# Reading an antibody interface, edit by edit: a Mrr-domain endonuclease

The target is a restriction endonuclease type IV Mrr domain-containing protein; the sequence may be one domain of it.

Target sequence: MANANSENRRVGRKFQELVQMILKEKYNTYFEQEAAIPIGRPPKDHKFDLANTDRSIVAECKCYKWTESENVPSAKLMGLNEAVFYFGFLPDGTKKILCMKKAVSPGKSETLAEYYVRVYGHLLRDISVFEISDEGTIKVIRSGAAE

The binder is an antibody Fv, numbered sequentially along each chain.

Starting design, VH and VL: VH: QVQLQESGPGLVKPSETLSLTCTVSGGSVSSSSYYWGWIRQPPGKGLEWIGSIKGGRFIDYNPSLKSRVTISVDTSKNQFSLKMNSMTAADTAVYYCARMTNYEDDDGTFYLSRSIDYWGQGTLVTVSS VL: QSALTQPPSVSGAPGQRVAISCTGSSAKDGIYLGIHWYQQLPRTAPKLLIYGDGSRPSGVPDRFSGSQSGTSASLVITGLQPEDEADYFCQSLDVSVNASVFGTGTKVTVL

This is the structural model for those sequences.
């Protein structure tokens, strides 16, 4: 029987598959899962969740929720900042997308993605934040294009 | 308005290949915004998606039919086509061509729907000796 | 592989409300896409009735409505009319195999 970590990996993999299909439809290009891209000096491969063939578009998929106590999942959000750190080593002009699963809580007036952009958006520069629903929608929470 | 018209034989012998063409007017088969697809319906039964093509290059097939189906586009004639090999009596059906689409609302939210907003009138294909 | 299950038939008298369910069998805790609905009058091609978040194309009366919760969706017809006697199909996308799937179909009979 799957434990909590195995279940979390399964849920995350399914979310990544959905995002892969949605981005293919939106950008009319194929996306590779677990795409190895050499970054840094000297260059070493880092696996990003999704990238198209020419690596002009790179995305990270995060399937986080508010805590059971309806609080900010601070440790998980620091993992988002880690993804942002790695995005910073991609070539200029690369479209960088942080894809967050829509996460709501009854006591919150904003989604988790909206919270993240409100608190951390000033550090994201050219990174876009997309919110992905279970129904297959993209809501652009933050555009990384121009300013 | 987009219009879709199926053309092809109404009778196919067992083991032979079905070849159908859909002529599109009021739109372009090479558009990167739309899928152009084929659906079939055996008499008195339900609908079965066969496959679709987007932008002349992104092709998806029903897994149960994939081994014997080919969909292609002729941009010069603004047509897309279905070839289905090894026809049997079970393949007797009305065949529809169709346009499938996603949508984006006024606030920029993108919806992956792949709903069928235009259907051809359908053409009956009978598989019989 | 995925399937969308519908009741084979439903019936109602003119003016009544009928509901048609559409349930995905291949999705457990998975990612669901919007469920769309088509009306097929006798000996005609299907036409789109409800799409996306319950939107109606131009020309579809507001007595047709759709809703979805997870892998389950419902088409509701209020004020049932004799011309509503038709076959109704739901349709969605199976993300796992990138395949469009139709429901098993429901015949609506107006008594």
């Amino acid at each position: 029987m799957a434990n909590a970590n195995s279940e979390n990996r399964r849920v995350g993999r399914k979310f990544q598959e959905l995002v892969q299909m949605i981005l293919k439809e939106k950008y009319n290009t194929y996306f590779e899962q677990e795409a190895a891209i050499p970054i840094g000096r000297p260059p070493k491969d880092h696996k990003f969740d999704l990238a198209n063939t020419d690596r002009s578009i790179v995305a990270e998929c995060k399937c986080y929720k508010w805590t059971e106590s309806e609080n900010v999942p601070s440790a998980k959000l620091m993992g988002l900042n880690e993804a942002v750190f790695y995005f910073g080593f991609l070539p200029d002009g690369t479209k960088k997308i942080l894809c967050m699963k829509k996460a709501v809580s009854p006591g919150k007036s904003e989604t988790l993605a909206e919270y993240y952009v409100r608190v951390y958006g000033h550090l994201l520069r050219d990174i876009s934040v997309f919110e992905i629903s279970d129904e297959g929608t993209i809501k652009v929470i933050r555009s990384g294009a121009a300013e | 308005q987009v219009q879709l018209q199926e053309s092809g034989p109404g009778l196919v012998k067992p083991s032979e290949t079905l070849s159908l063409t859909c002529t599109v007017s009021g739109g372009s088969v090479s558009s990167s915004s739309y899928y152009w697809g084929w659906i079939r319906q055996p008499p008195g039964k339900g609908l079965e998606w066969i496959g679709s093509i987007k932008g002349g290059r992104f092709i998806d097939y029903n897994p149960s039919l994939k081994s014997r189906v080919t969909i292609s586009v002729d941009t010069s004639k603004n047509q897309f086509s279905l070839k289905m090999n090894s026809m049997t009596a079970a393949d007797t059906a009305v065949y529809y061509c169709a346009r499938m689409t996603n949508y984006e609302d006024d606030d920029g939210t993108f919806y992956l729907s792949r709903s069928i907003d235009y259907w051809g009138q359908g053409t009956l294909v009978t598989v019989s000796s | 592989q995925s399937a969308l299950t519908q009741p084979p038939s439903v019936s109602g008298a003119p003016g009544q409300r009928v509901a048609i369910s559409c349930t995905g069998s291949s999705a457990k805790d998975g990612i669901y896409l919007g469920i769309h609905w088509y009306q097929q009058l006798p000996r005609t091609a299907p036409k789109l009735l409800i799409y996306g978040d319950g939107s109606r194309p131009s020309g579809v009366p507001d007595r047709f409505s759709g809703s979805q919760s997870g892998t389950s969706a419902s088409l509701v017809i209020t004020g049932l009319q004799p011309e509503d006697e038709a076959d109704y199909f739901c349709q969605s996308l199976d993300v796992s195999v990138n395949a469009s799937v139709f429901g098993t179909g429901t015949k609506v009979t107006v008594l």

Every structure and every ranking here is computed from modelled complexes of target and binder; nothing has been measured.

## CDR-H3 against the target's helix and strand

What happens when VH takes Asp60→Glu and Leu112→Arg while VL takes Leu93→Val?

Result: the set ranks far lower, and the starting design remains the incumbent. In CDR-H3, Leu112 rests against target Met21, Ile22 and Glu25, and its backbone pairs with Gly136. Arg112 gains a salt bridge with Glu25 but loses Met21 and the backbone pairing. A likely reason is that a charged side chain suits this largely greasy spot poorly. Asp60 and Leu93 made only light contacts, which their replacements lose.

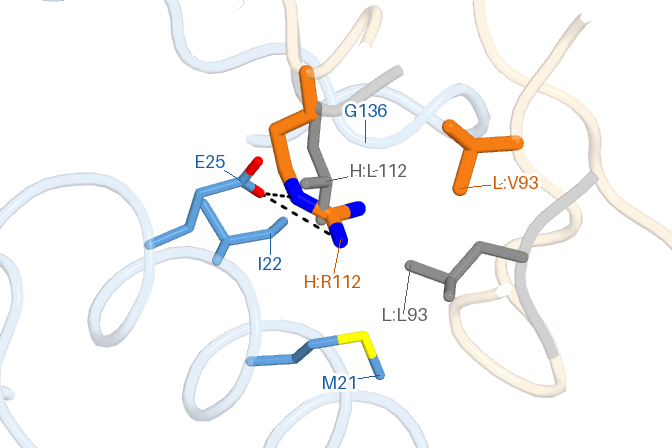
Close-up of VH Leu112→Arg and VL Leu93→Val, with the old side chains gray, the new ones orange, and target Met21, Ile22, Glu25 and Gly136 blue. Here and below, any dashes link polar atoms that lie close in one sampled model; the description keeps to bonds found in a majority of the models.

Can VH Thr109→Ile work alongside VL Ile31→Gln and Asn98→Ser?

Result: yes, by prediction; this design ranks higher and becomes the incumbent. Thr109, in CDR-H3, only grazes the target strand, whereas Ile109 sits firmly against Thr137 and Lys139. The two VL edits go the other way: Gln31 has a lighter touch on Lys14 than Ile31 had, and Ser98 a lighter one on Met21. The added hydrophobic surface at 109 may account for the gain, though the edits were not separated.

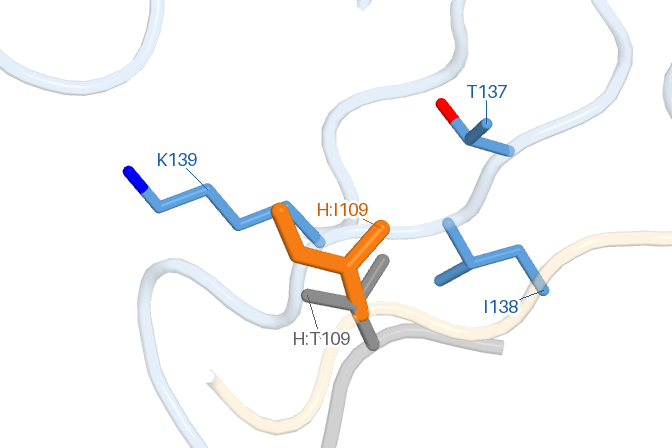
Close-up of VH Thr109→Ile beside target Thr137, Ile138 and Lys139.

## CDR-H2 and the loop at Asn28 to Tyr30

How does the incumbent respond to VH Ser32→Leu and Phe58→Ser, together with VL Val95→Ile?

Result: it ranks lower, so the incumbent stays. Phe58, in CDR-H2, lies against target Lys24, Asn28 and Tyr30; Ser58 keeps only a slight touch on Lys24. Serine is probably too small and polar to replace that aromatic surface. The other two edits look quieter: Leu32 still grazes Asn28, and Ile95 keeps both Leu18 and Met21.

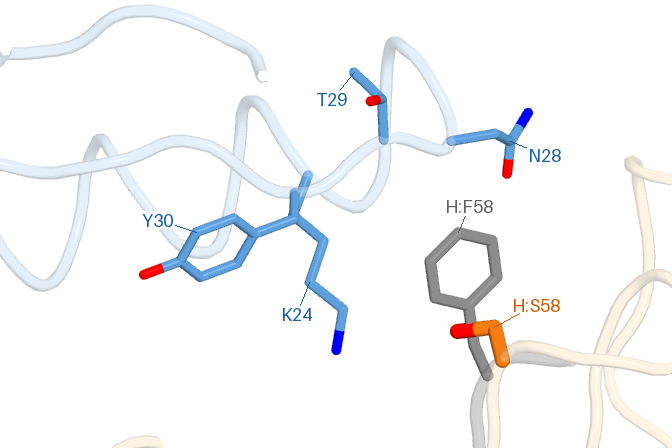
Close-up of VH Phe58→Ser beside target Lys24, Asn28, Thr29 and Tyr30.

What do four edits at the rim do: VH Gly56→Lys, Ile59→Thr and Tyr103→Glu, with VL Gly30→Ser?

Result: the predicted effect is strongly negative, and the incumbent is kept. None of the four original residues had a steady contact with the target. Afterwards Thr59 grazes Tyr30, the backbone of Ser30 hydrogen-bonds to Lys14, and VH Asp60 forms a salt bridge with Lys24. The model therefore shows contacts gained and still ranks the design far lower. The contacts do not explain this.

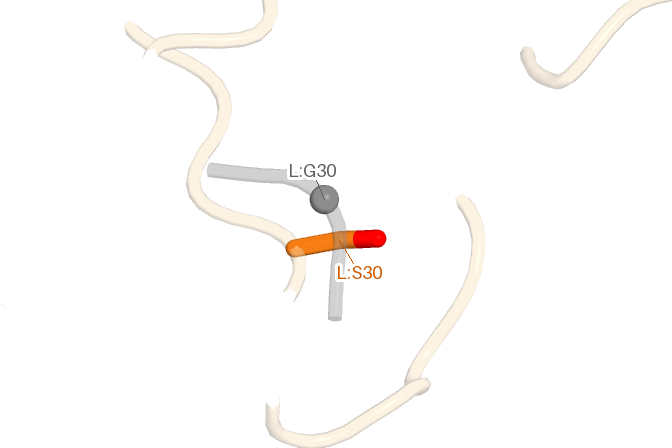
Close-up of VL Gly30→Ser, where no target residue is close enough to be drawn.

## Around target Glu25, from both chains

Does the interface tolerate VH Tyr35→Asp and Ile109→Met, plus VL Tyr32→Val and Leu33→Ile?

Result: the predicted effect is close to neutral, and the incumbent stays. Tyr35, in CDR-H1, hydrogen-bonds to target Glu25 and leans on it; Asp35 instead places a second negative charge nearby. That looks unfavorable, yet the set holds its rank. Met109 keeps Thr137 and Lys139, and Ile33 keeps Leu18 and Glu135, so preserved hydrophobic contact may help offset the change at 35.

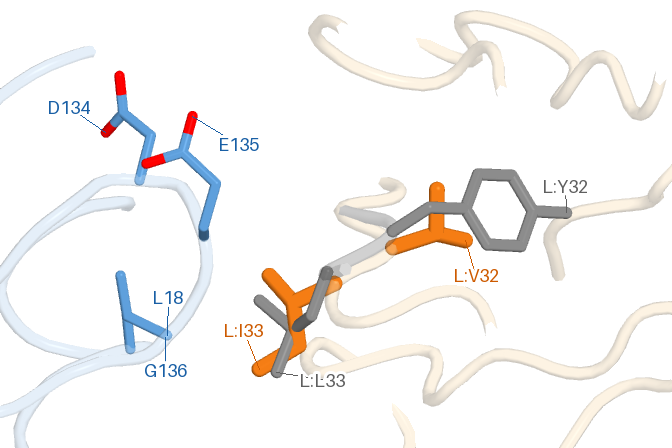
Close-up of VL Leu33→Ile and Tyr32→Val beside target Leu18, Asp134, Glu135 and Gly136.

What if VH changes at four places: Tyr35→Phe, Arg57→Gly, Phe58→Leu and Leu112→Lys?

Result: this ranks far lower, leaving the incumbent in place. The modelled binder also shifts on the target. Phe35 still rests on Glu25 but has no hydrogen bond, and Gly57 loses the one Arg57 made to the backbone of Asn28. Leu58 keeps its neighbors. Lys112 retains none of Leu112's contacts with Met21, Ile22, Glu25 and Gly136. As with arginine earlier, a positive charge at 112 may fit badly, but four edits share this result.

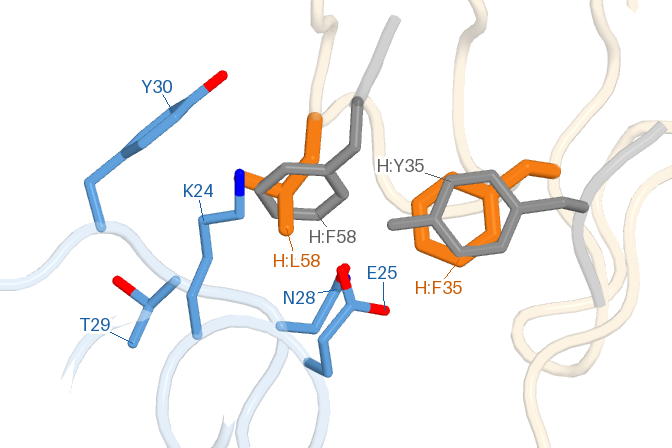
Close-up of VH Phe58→Leu and Tyr35→Phe beside target Lys24, Glu25, Asn28, Thr29 and Tyr30.

How do VH Gly55→Gln, Asp60→Tyr and Tyr111→His fare when joined by VL Ser98→Asp?

Result: the design ranks higher, and all four edits carry forward in a new incumbent. Tyr60 now hydrogen-bonds to target Glu25, where Asp60 had no steady contact. Asp98, in CDR-L3, sits against Met21 and forms a salt bridge with Lys24, while Ser98 only brushed both. Gln55 grazes Asn28, and His111 stays on Thr137 as Tyr111 did. Opposite charges at Asp98 and Lys24 offer one plausible reason, not an isolated one.

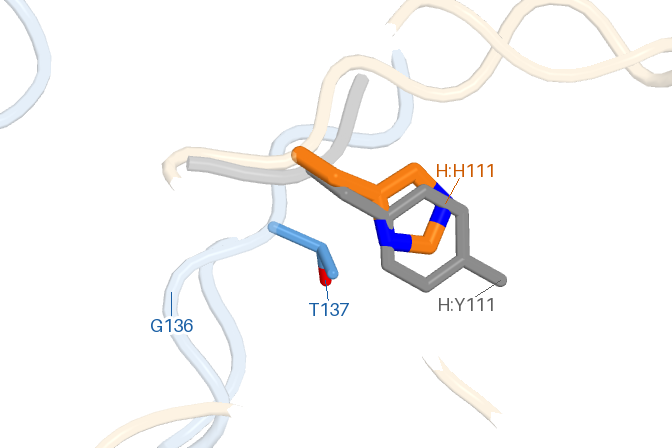
Close-up of VH Tyr111→His beside target Gly136 and Thr137.

## Phe110 and its neighbors in CDR-H3

Can the incumbent absorb VH Tyr60→Phe and Phe110→Leu with VL Leu33→Gln?

Result: it ranks far lower, and the incumbent is unchanged. The model no longer places the binder dependably, so the new contacts cannot be read. Before the edits, Phe110 lay against target Ile22, Lys26 and Ile138 and paired with Ile138 through its backbone. Tyr60 hydrogen-bonded to Glu25, and Leu33 covered Glu135 and Gly136. Losing an aromatic ring, a hydroxyl and a greasy side chain together may be too much; which matters most is unresolved.

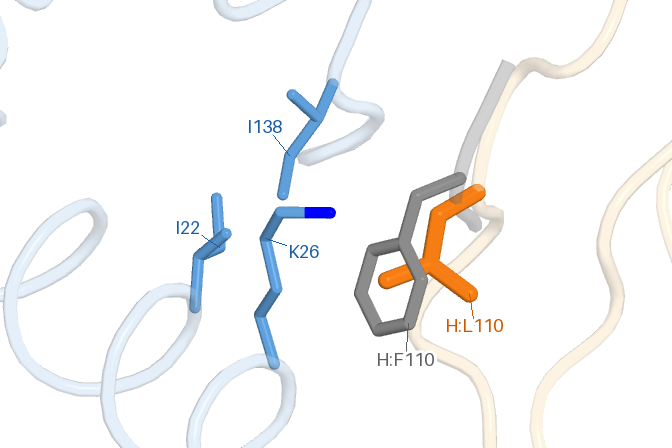
Close-up of VH Phe110→Leu beside target Ile22, Lys26 and Ile138.

What follows from VH Gly56→Ser, Leu112→Val and Ser115→Gly with VL Gly30→Ser?

Result: the predicted effect is positive, and this set becomes the incumbent. Val112 gives up Met21 but keeps Ile22, Glu25 and the backbone pairing with Gly136, so the position stays hydrophobic. Ser30 grazes Lys14; positions 56 and 115 still lack steady contacts. Elsewhere, VH Gln55 gains a hydrogen bond to Asn28 and Asn102 one to Glu25, while Lys54 loses its salt bridge with Glu25. With gains and losses this mixed, the contacts do not settle why the rank rises.

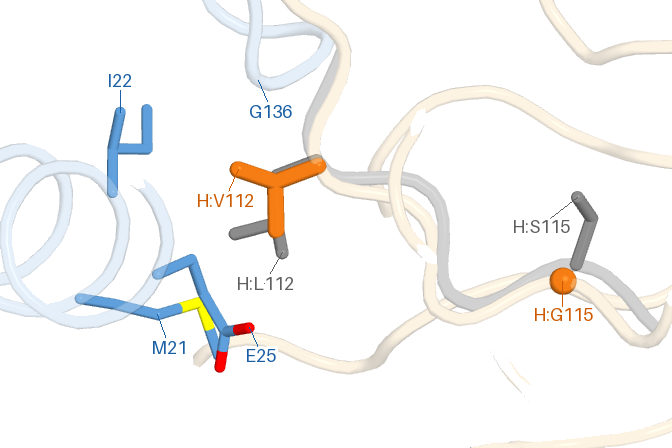
Close-up of VH Leu112→Val and Ser115→Gly beside target Met21, Ile22, Glu25 and Gly136.

## The VL side: CDR-L1 and CDR-L3

Is there anything to gain from VH Ser32→Thr with VL Tyr32→Trp and Leu33→Val?

Result: no real change is predicted, and the incumbent stays. Each new residue behaves much like the old one: Thr32 grazes target Asn28, Trp32 grazes Asp134, and Val33 still covers Glu135 and Gly136. These are swaps of similar character, which probably explains the flat outcome.

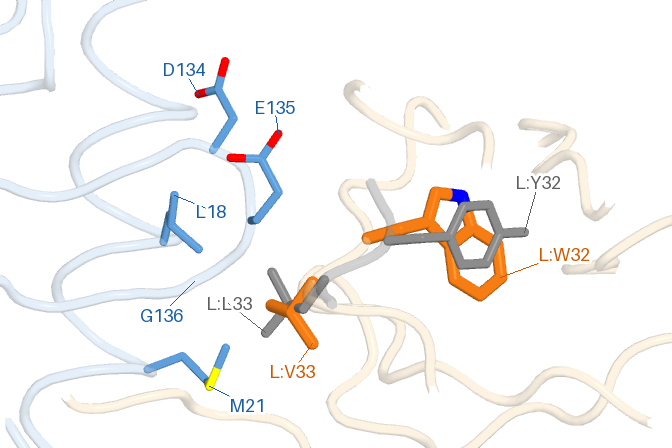
Close-up of VL Leu33→Val and Tyr32→Trp beside target Leu18, Met21, Asp134, Glu135 and Gly136.

How much depends on charge and polarity when VH Phe58→Tyr joins VL Gln31→Arg and Asp98→Asn?

Result: the rank is about the same, and the incumbent is retained. Tyr58 stays on target Lys24 and Asn28 and adds hydrogen bonds to the backbone of Asn28 and Thr29. Arg31 keeps Leu18 but loses Lys14 and the hydrogen bond to the backbone of Asp134. Asn98 loses both Met21 and the salt bridge with Lys24. The aromatic ring retained at 58, with its new hydrogen bonds, may compensate for the VL losses.

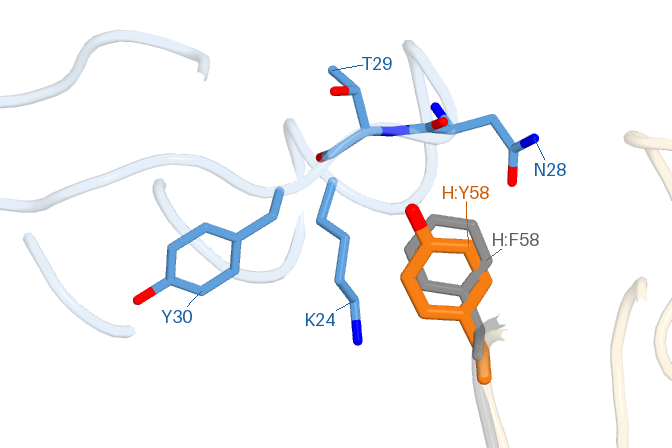
Close-up of VH Phe58→Tyr beside target Lys24, Asn28, Thr29 and Tyr30.

## Tyrosines near Lys24 and Glu25

What happens with VH Tyr35→Gly and Tyr60→Phe, and VL Tyr32→Ala and Leu93→Tyr?

Result: the design ranks far lower, its modelled pose moves, and the incumbent holds. Gly35 has no steady contact where Tyr35 both touched and hydrogen-bonded to target Glu25. Phe60 loses the hydrogen bond that Tyr60 makes to Lys24 in this incumbent. Ala32 keeps a slight touch, now on Glu135, and Tyr93 stays on Met21. Two tyrosines losing their polar contacts is a reasonable suspicion, but no single edit can be blamed.

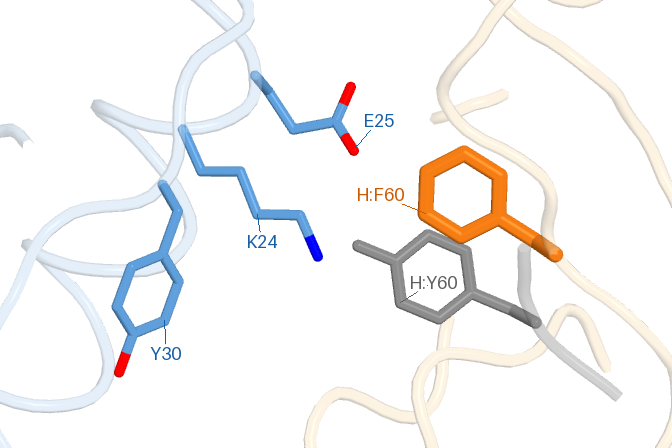
Close-up of VH Tyr60→Phe beside target Lys24, Glu25 and Tyr30.

## CDR-H3 and its surroundings again

Can VH accept Phe58→Val, Ile109→Leu and Phe110→Arg at once?

Result: the predicted effect is strongly negative, so the incumbent stays, and no reliable placement emerges from the model. In the incumbent, Phe58 covers target Lys24, Asn28, Thr29 and Tyr30; Ile109 covers Thr137 and Lys139; Phe110 covers Glu25, Lys26 and Ile138. Arg110 would bring a positive charge toward Lys26 in place of an aromatic ring, a likely but unisolated problem.

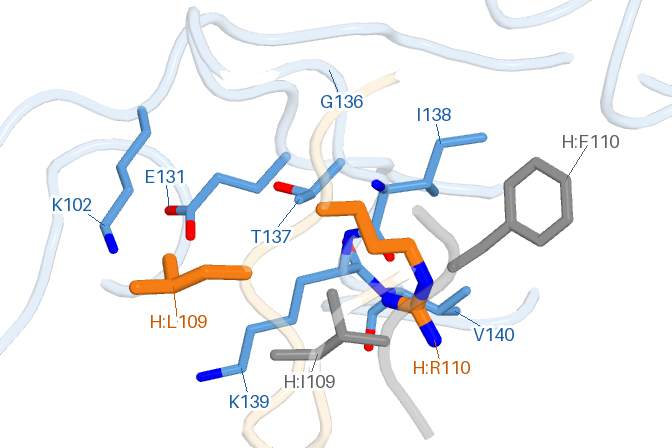
Close-up of VH Phe110→Arg and Ile109→Leu, laid onto the earlier design's pose, near target Ile138, Lys139, Thr137, Gly136, Lys102, Glu131 and Val140.

What do VH Val112→Leu and Ser113→Gly do together with VL Leu33→Ala and Gly34→His?

Result: the set ranks lower, and the incumbent remains. Leu112 actually touches more than Val112, regaining target Met21 and keeping the Gly136 pairing. Ala33, by contrast, only grazes Glu135, where Leu33 covered Glu135 and Gly136. His34 keeps the backbone pairing with Glu135 and leans on it. The smaller side chain at 33 may give up needed hydrophobic surface.

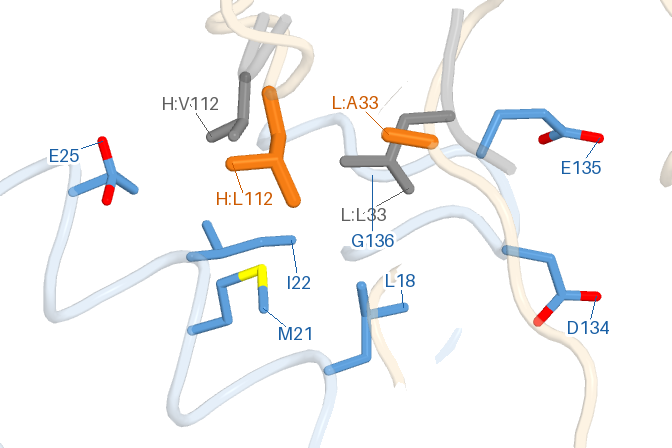
Close-up of VH Val112→Leu and VL Leu33→Ala beside target Leu18, Met21, Ile22, Glu25, Asp134, Glu135 and Gly136.

Can charge be rearranged with VH Tyr35→Arg, Arg57→Asn and Arg114→Phe, plus VL Ser30→Gly?

Result: this ranks lower, and the incumbent is kept. Arg35 gains a salt bridge with target Glu25, but Phe114 gives one up, keeping only contact with that residue. Asn57 retains its backbone hydrogen bond to Tyr30 yet loses the side-chain one to the backbone of Asn28. Gly30 drops a slight touch on Lys14. Moving the positive charge evidently does not improve the predicted result, though the contacts do not say which edit costs most.

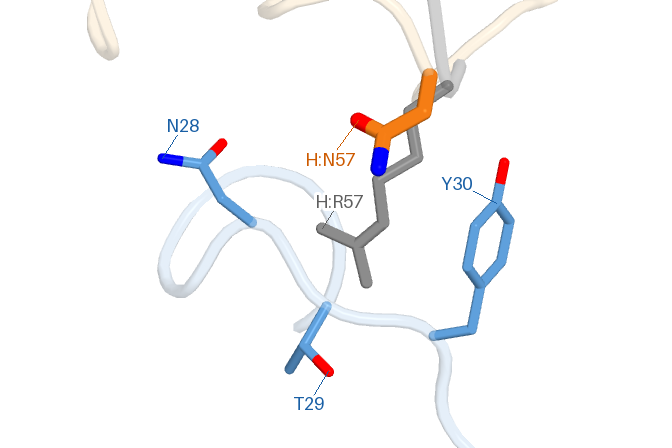
Close-up of VH Arg57→Asn beside target Asn28, Thr29 and Tyr30.

What if VH Phe58→Tyr returns, now with His111→Phe and VL Asp98→Glu?

Result: it ranks far lower; the incumbent stands, and the modelled placement is unreliable. Previously His111 sat on target Thr137, and Asp98 touched Met21 and bridged to Lys24. Tyr58 held its rank in an earlier set, so it is unlikely to be the whole cause. Glu98 keeps the negative charge but is longer. The contacts cannot tell whether 98, 111 or the combination is responsible.

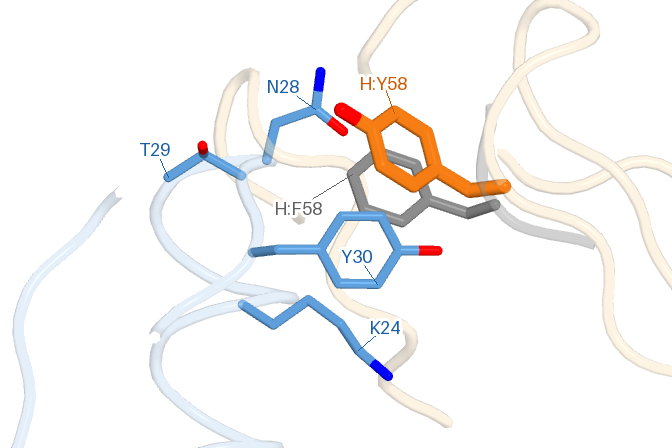
Close-up of VH Phe58→Tyr, laid onto the earlier design's pose, near target Lys24, Asn28, Thr29 and Tyr30.

## The design that stands

The best-ranked design is the incumbent set by VH Gly56→Ser, Leu112→Val and Ser115→Gly with VL Gly30→Ser, built on the two earlier gains. It is predicted to rank far higher than the starting design.

Final design, VH and VL: VH: QVQLQESGPGLVKPSETLSLTCTVSGGSVSSSSYYWGWIRQPPGKGLEWIGSIKQSRFIYYNPSLKSRVTISVDTSKNQFSLKMNSMTAADTAVYYCARMTNYEDDDGIFHVSRGIDYWGQGTLVTVSS VL: QSALTQPPSVSGAPGQRVAISCTGSSAKDSQYLGIHWYQQLPRTAPKLLIYGDGSRPSGVPDRFSGSQSGTSASLVITGLQPEDEADYFCQSLDVSVDASVFGTGTKVTVL

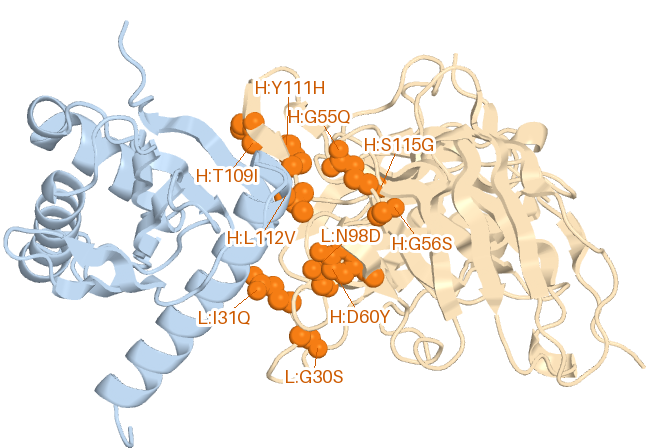
The whole final complex, with the target pale blue, the binder pale orange, and the side chains that differ from the start shown as orange spheres.

## What this target wants from a binder

The predictions favor a greasy center with polar contacts around it. At VH 112, valine or leucine suits target Ile22 and Glu25, while both sets with a positive charge there rank far lower. VH 110 is best left as phenylalanine against Ile138; leucine and arginine appear only in failing sets. Isoleucine or methionine serves at VH 109 against Thr137 and Lys139.

At VH 58, an aromatic side chain is the safest choice over Asn28 to Tyr30. At VL 33, leucine, isoleucine or valine holds up beside Glu135, whereas alanine and glutamine come with lower ranks.

The polar lessons are softer. Tyrosine at VH 60 can hydrogen-bond to Glu25 or Lys24, and both sets that remove its hydroxyl rank far lower, always with other edits. Aspartate at VL 98 can bridge to Lys24, but asparagine in one set costs nothing clear. VH Tyr35 contacts Glu25, though aspartate is tolerated once. Arg57 and Arg114 in VH are prudent to keep, since their replacements appear only in lower-ranked sets. Above all, the predictions advise against trading hydrophobic cover for one new salt bridge.